Designing a minibinder against a DUF2786 domain

The target is a DUF2786 domain-containing protein from Burkholderiaceae.

Target sequence: MTTASERTKAVIEARKLLQLLGSPANTTARDAFRDTALLLLRHYPLDIDLEISTAALPGIWAAPPR

Starting binder: PSEAAVERAVANVRRLARIVRAEIGDVAGNPLKEWNFLLKSVKTLAENLLAATDDEELRDAARKFLRTADEVIDVLQEPIRKQ

Predicted complex (target, then binder):
Amino acid sequence: MTTASERTKAVIEARKLLQLLGSPANTTARDAFRDTALLLLRHYPLDIDLEISTAALPGIWAAPPR
Amino acid sequence: PSEAAVERAVANVRRLARIVRAEIGDVAGNPLKEWNFLLKSVKTLAENLLAATDDEELRDAARKFLRTADEVIDVLQEPIRKQ
Repeated sequence: MTTASERTKAVIEARKLLQLLGSPANTTARDAFRDTALLLLRHYPLDIDLEISTAALPGIWAAPPR
Repeated sequence: PSEAAVERAVANVRRLARIVRAEIGDVAGNPLKEWNFLLKSVKTLAENLLAATDDEELRDAARKFLRTADEVIDVLQEPIRKQ
């Protein structure tokens, strides 16, 4: 069973993966991975979205670490 | 990874992109459904990335998310199922 903090961290780690794949500095990912990562990132929650959701659903999320 | 495994992973990710474009509008405006859909999509992307790359930085980032991905997705499913 994960904690709320671990769940929030997982959402943040997913965003980091998307940012890494979408980065112009990334020279190893195929175009399909980069393009799909950028597509998902357009809709992906930001830290402020997680903070708002933590207030509404504190059993699910914790505040993002700084 | 073999060229065949890479090509299968690329095909899977192209299919994922088509699904996201077709379906993201259906869940927009419902944060629980939208976030559940996005996390499932990132899970699929990360799984196919592990099958397609030997870049340790990319693999490490994918593994960090995948460690807890299923449980996060499942926790979001509970509120959605009750609606």

All structures and binding outcomes here are computed predictions, not measurements.

1. What happens when the binder takes Ala46→Ser, near target Leu17, and Glu71→Ser, where helix 3 meets target Met1 and hydrogen-bonds to the Thr2 backbone? It ranks about the same as the starting design, which remains the baseline. Ser71 loses the bond but still touches Thr2, which may be enough.

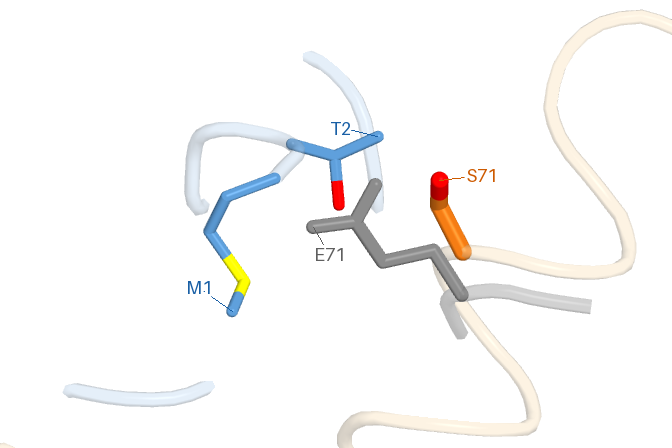
Glu71→Ser beside target Met1 and Thr2, with the old side chain gray, the new one orange and target residues blue. Here and below, any dashes link polar atoms that lie close in one sampled model; only those that persist from model to model count as bonds in the text.

2. How about Val10→Thr against target Arg30, Phe65→Tyr over target Ala10, Glu13 and Ala14, and Glu71→Asp at target Met1 and Thr2? The ranking hardly moves, and the baseline stays. Thr10 only grazes the target, but Asp71 keeps Thr2 and Tyr65 covers both alanines, suggesting that either aromatic ring suits these small residues.

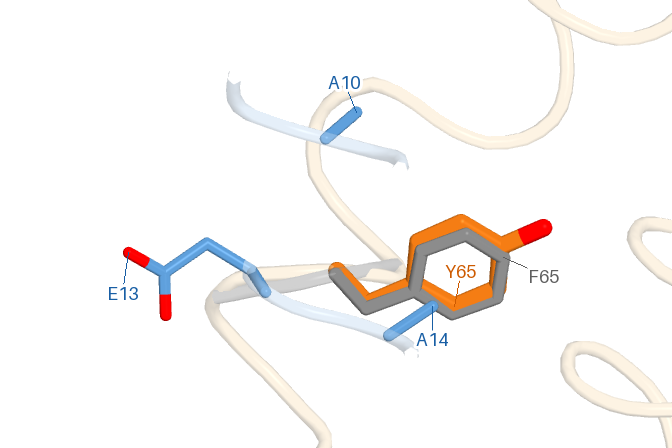
Phe65→Tyr with target Ala10, Glu13 and Ala14.

3. What follows from Glu34→His, at the fringe of target His43, and Leu58→Asn, where helix 3 rests on target Leu20 and Leu21? The pair outperforms the baseline in silico and replaces it. Asn58 hydrogen-bonds to target Asn26 and Thr28, while His34 remains peripheral. An amide plausibly suits that polar loop, though neither change is tested alone.

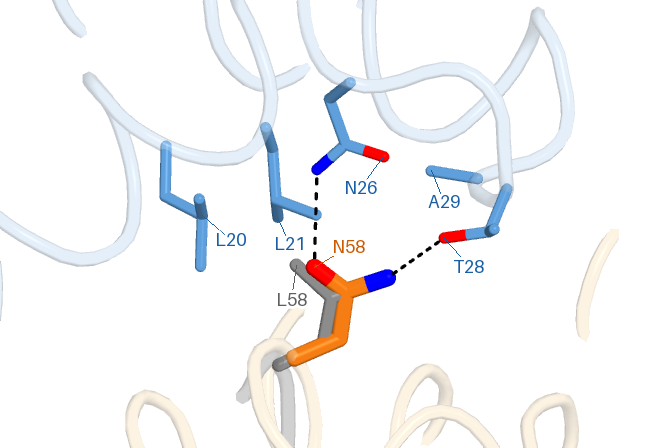
Leu58→Asn with target Leu20, Leu21, Asn26 and Thr28.

4. Is there room for Val20→Ile, against target Leu39 and Leu40, together with the binder's own Leu39→Tyr, against target Val11? This design ranks worse and is dropped. Tyr39 bonds to the backbone of target Ala10, but helix 1 loses contacts with target Arg30 and Thr36, including a salt bridge. The added bulk may shift the binder.

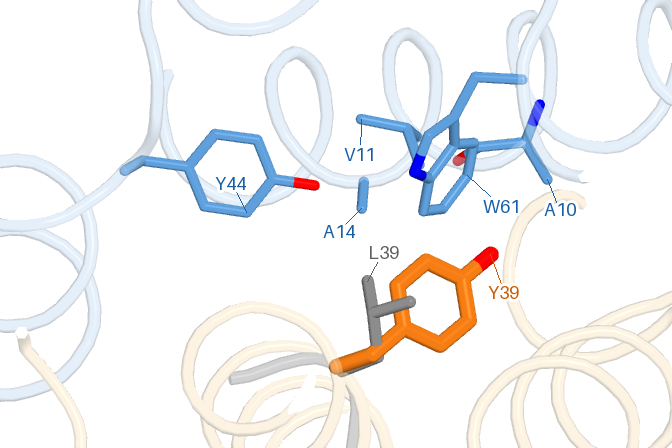
Leu39→Tyr with target Ala10 and Val11.

5. What do Trp35→Arg and Glu57→Arg bring, given that the helix 2 tryptophan touches target Val11, Tyr44, Pro45, Leu50 and Trp61, and the glutamate touches target Leu20? Together they are expected to help, and both enter the baseline. Arg35 keeps Trp61 and hydrogen-bonds to target Ser53, whereas Arg57 only brushes Leu20. A long chain with a polar tip may suit the mixed surface around position 35.

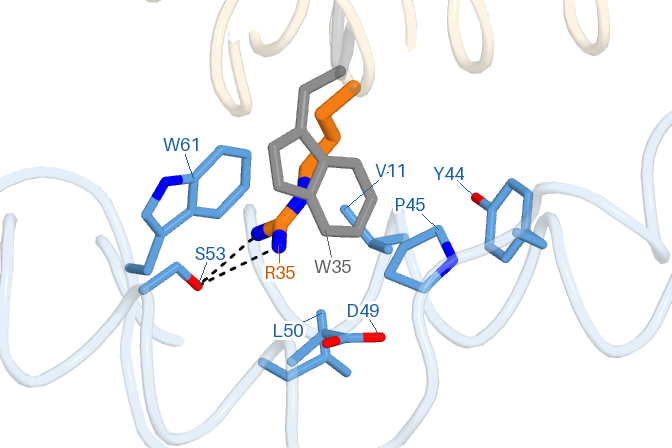
Trp35→Arg with target Pro45, Ser53 and Trp61.

6. How does the binder fare with Val20→Ile at target Leu39 and Leu40, Leu38→Tyr at target His43 and Tyr44, and Glu71→Gln, replacing a residue bonded to the backbone of target Met1 and Thr2? It ranks far worse, so none is kept. Tyr38 reaches additional residues, but Gln71 has no stable contact and binder Thr68 also leaves Thr2. Releasing the target's N-terminus is one possible cause.

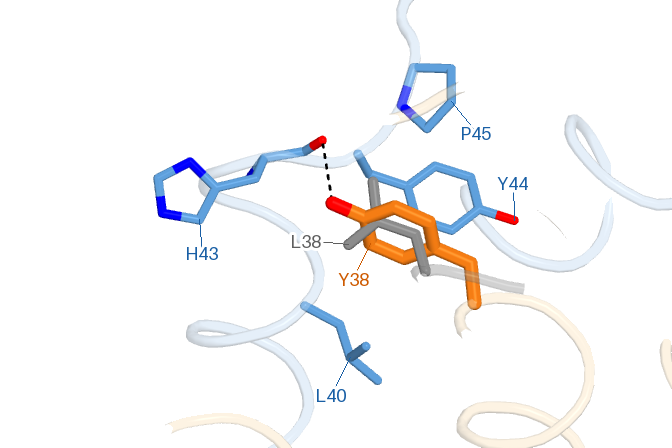
Leu38→Tyr with target Leu40, His43, Tyr44 and Pro45.

7. And if Glu71→Gln, at that same N-terminal contact, comes with Val6→Ala, where helix 1 leans on target Arg30? The pair underperforms heavily in silico and is discarded. Gln71 again disengages, while binder Arg35 loses target Ser53 and nears the like-charged target Arg7. Being shared by both rounds, the glutamine is suspect, though never isolated.

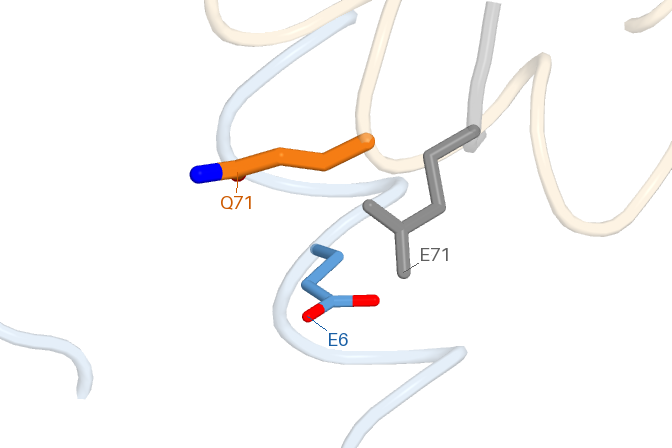
Glu71→Gln near target Glu6, with the old binder laid onto the new pose.

8. What of Arg35→Tyr and Leu76→Tyr, when both old residues touch target Trp61 and the arginine bonds to target Ser53? These are expected to hurt greatly, and the baseline stands. Tyr35 moves to target Arg7, Val11 and Ile52, and Tyr76 finds no lasting partner. Perhaps two rigid rings cannot fit around Trp61.

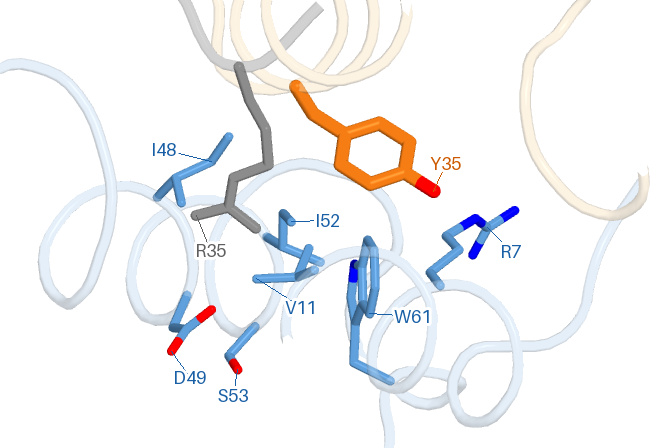
Arg35→Tyr with target Arg7, Val11, Ile52, Ser53 and Trp61.

9. What comes of Arg14→Glu, Glu23→Gly and Asn36→Gln, when Arg14 merely grazes target Ala32 and the others make no consistent contact? The trio ranks better and becomes the baseline. The new residues stay peripheral, but binder Glu7 regains its salt bridge to target Arg30, which binder Val10 also touches again. Direct contacts do not explain the gain, so the effect may be indirect.

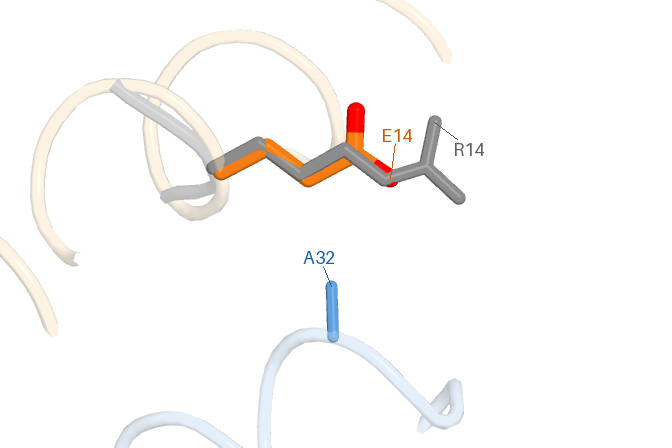
Arg14→Glu near target Ala32.

10. How do Val6→Gly and Pro79→Ala fare, trimming side chains that lie on target Arg30 and Ile60, respectively? They outperform the baseline in silico and are carried forward. Gly6 hydrogen-bonds to Arg30 through its backbone, Ala79 scarcely reaches Ile60, and binder Arg35 adds target Pro45. Either change might let the helices settle more favorably.

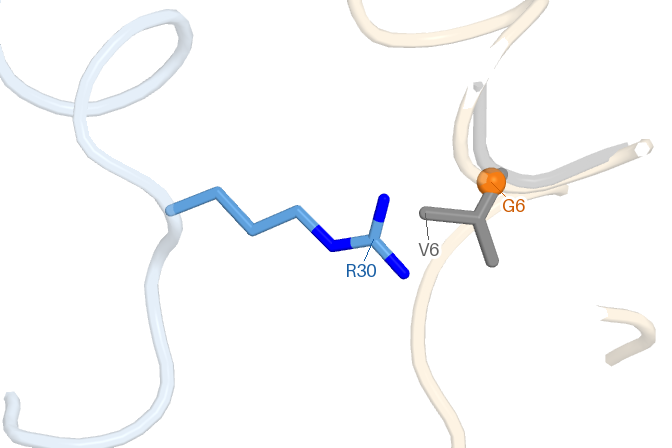
Val6→Gly beside target Arg30.

11. What if Gly6→Val restores the side chain at that Arg30 bond, while Arg57→Ala shortens a residue now resting on target Leu20? The ranking is essentially unchanged, as is the baseline. Val6 trades the bond for packing and Ala57 nearly leaves Leu20, so neither old interaction seems essential.

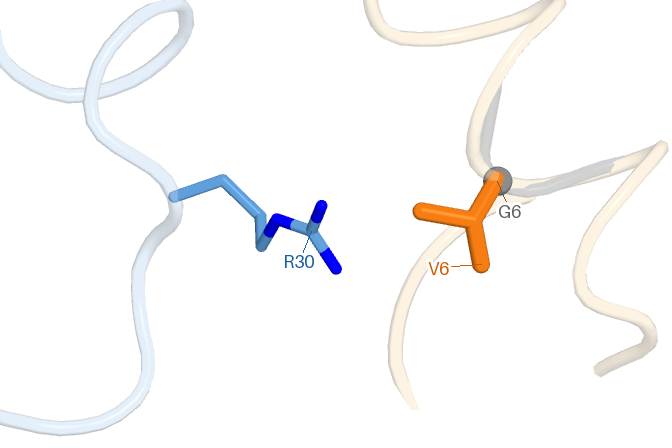
Gly6→Val beside target Arg30.

12. Where do we land with Ala9→Arg, at the edge of target Phe33, and Phe65→Gln, over target Ala10, Glu13 and Ala14? The design ranks worse and is set aside. Arg9 stays marginal, and Gln65 touches target Ala14 and Leu17. Since tyrosine is tolerated here, a flexible amide probably covers the alanines less well than a ring.

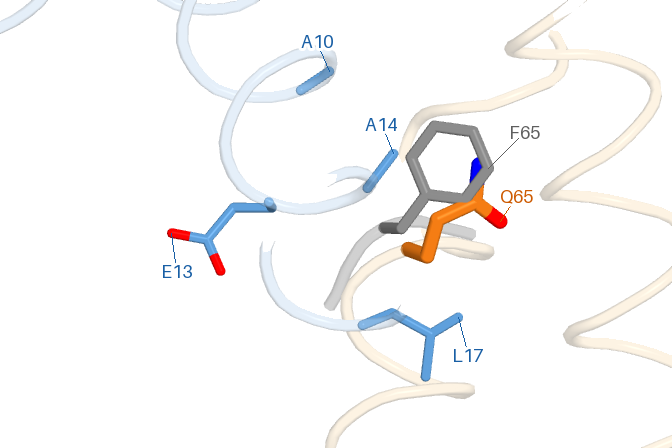
Phe65→Gln with target Ala10, Glu13, Ala14 and Leu17.

13. What does helix 2 make of Leu39→Phe, on target Val11, and Val42→Ile, on target Ala14 and Leu18? The combination is expected to hurt and is not adopted. Phe39 adds target Ala10 and Ile42 adds target Tyr44, but binder Arg35, Ser41 and Phe65 lose contacts. As in round 4, larger residues may displace their neighbors.

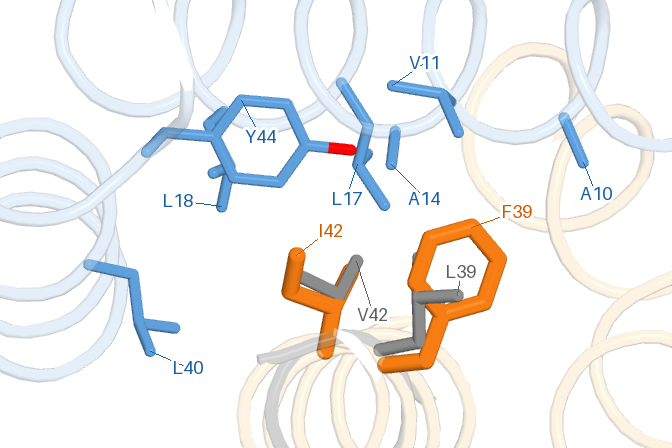
Leu39→Phe and Val42→Ile with target Ala10, Val11, Ala14, Leu18 and Tyr44.

14. In helix 3, what results from Ala61→Gly, against target Leu17, and Leu76→Phe, against target Trp61? The design ranks far worse, leaving the baseline intact. Phe76 turns to target Ile60, binder Arg35 and Val72 lose Trp61, and Gly61 hardly meets Leu17. Disrupted packing around Trp61 could be responsible, as could glycine loosening the helix.

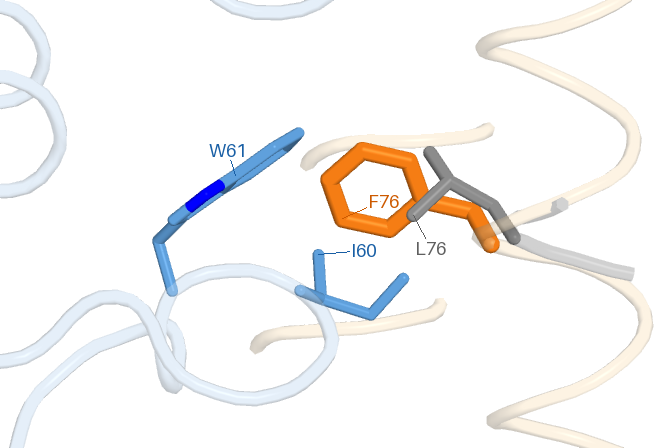
Leu76→Phe with target Ile60 and Trp61.

15. How do the conservative changes Arg35→Lys, at target Pro45, Ser53 and Trp61, and Val42→Leu, at target Ala14 and Leu18, compare? They underperform in silico and are left out. Lys35 preserves the arginine's contacts. Leu42 adds target Leu17, while binder Phe65 and Thr68 lose contacts, hinting that extra bulk at position 42 nudges helix 3.

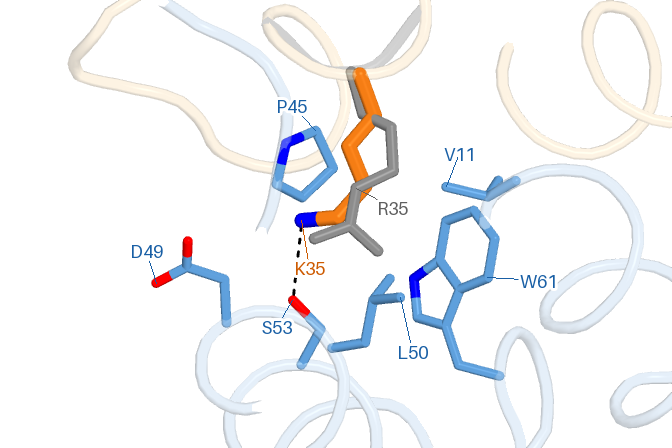
Arg35→Lys with target Pro45, Ser53 and Trp61.

16. What about Leu38→Ala, against target His43 and Tyr44, with Asp55→Glu, in the loop that hydrogen-bonds to target Thr28? This pair ranks worse and is not kept. Ala38 retains only Tyr44, and Glu55 touches Thr28 without bonding. The first may be too short to fill its space, and the second too long to align its carboxylate.

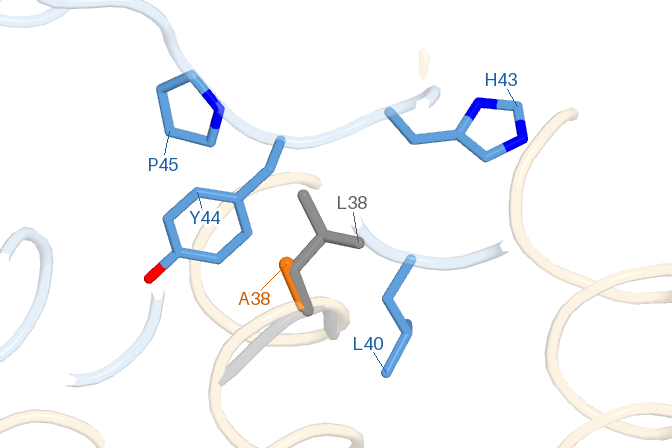
Leu38→Ala with target His43 and Tyr44.

17. What happens with Leu49→Tyr at target Leu21 and Phe33, Ala52→Pro at the same Phe33, and Leu76→Phe at target Trp61? The set is expected to hurt severely, so the baseline holds. Tyr49 and Phe76 keep their partners, but Pro52 disengages and binder Asn58 loses its bond to target Thr28. Proline may distort the end of helix 2, although either ring could contribute.

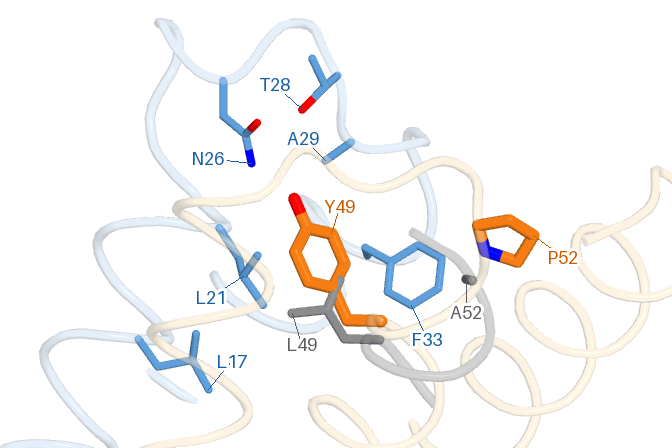
Leu49→Tyr and Ala52→Pro with target Leu21, Thr28 and Phe33.

18. How do Ile24→Val, Arg57→Pro and Ala61→Ser fare, where the binder touches target His43, Leu20 and Leu17, respectively? They rank about level with the baseline, which stays. Val24 and Ser61 keep their partners, while Pro57 only skims Leu20. Proline is probably tolerated because it sits near the start of helix 3.

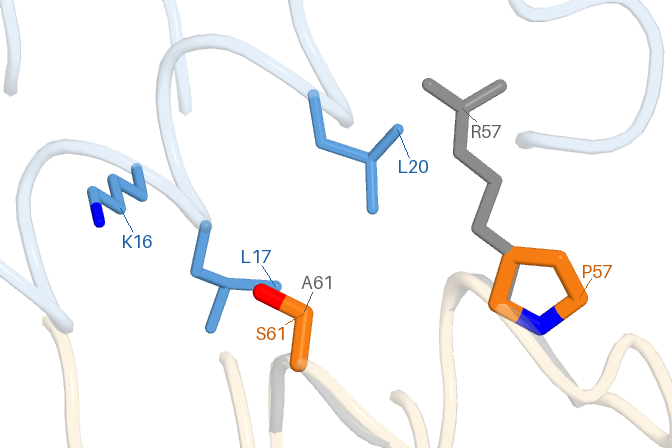
Arg57→Pro and Ala61→Ser with target Lys16, Leu17 and Leu20.

19. What is the effect of Leu16→Asn at target Thr36, Asp55→Asn at target Thr28, and Leu76→Met at target Trp61? Little difference is expected, and the baseline is retained. Asn16 largely withdraws, but Asn55 keeps the hydrogen bond and Met76 stays on Trp61. Length may matter more than charge at position 55, and flexible methionine seems able to replace leucine.

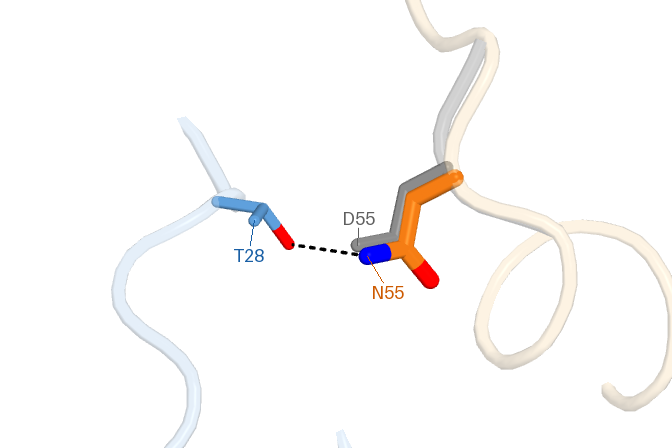
Asp55→Asn beside target Thr28.

The best design comes from round 10 and ranks far better than the start, with a confidently predicted interface. It carries Val6→Gly, Arg14→Glu, Glu23→Gly, Glu34→His, Trp35→Arg, Asn36→Gln, Glu57→Arg, Leu58→Asn and Pro79→Ala.

Final binder: PSEAAGERAVANVERLARIVRAGIGDVAGNPLKHRQFLLKSVKTLAENLLAATDDERNRDAARKFLRTADEVIDVLQEAIRKQ

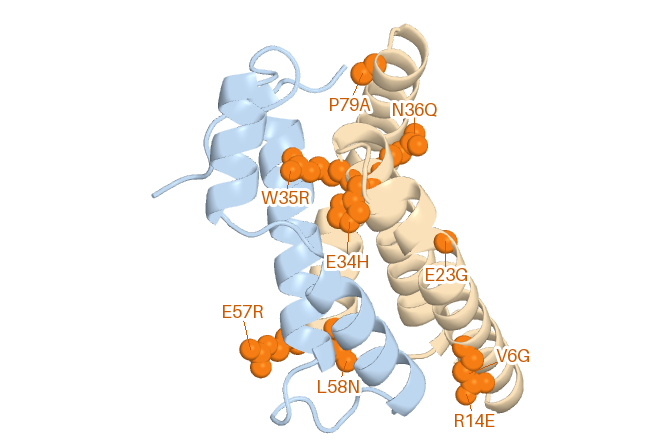
The final complex, with the target pale blue, the binder pale orange and side chains that differ from the start as orange spheres.

What, then, does this target want? The predictions favor a closely fitted hydrophobic face: binder Val13, Leu45 and Leu49 around target Phe33, Val20 on target Leu39 and Leu40, Leu38 on target His43 and Tyr44, and Val42 on target Ala14 and Leu18. They also favor an aromatic ring at binder position 65 and leucine or methionine at 76.

Around that face, the favored designs have Arg35 reaching target Ser53 and Trp61, short hydrogen-bonding residues at 55 and 58 for the target's Thr28 loop, and a residue at 71 that stays on target Thr2. The predictions argue against glutamine at binder positions 65 or 71, extra bulk at 39 or 42, rings at 76 and proline at 52. Because every round combines changes, each single-position preference remains an inference.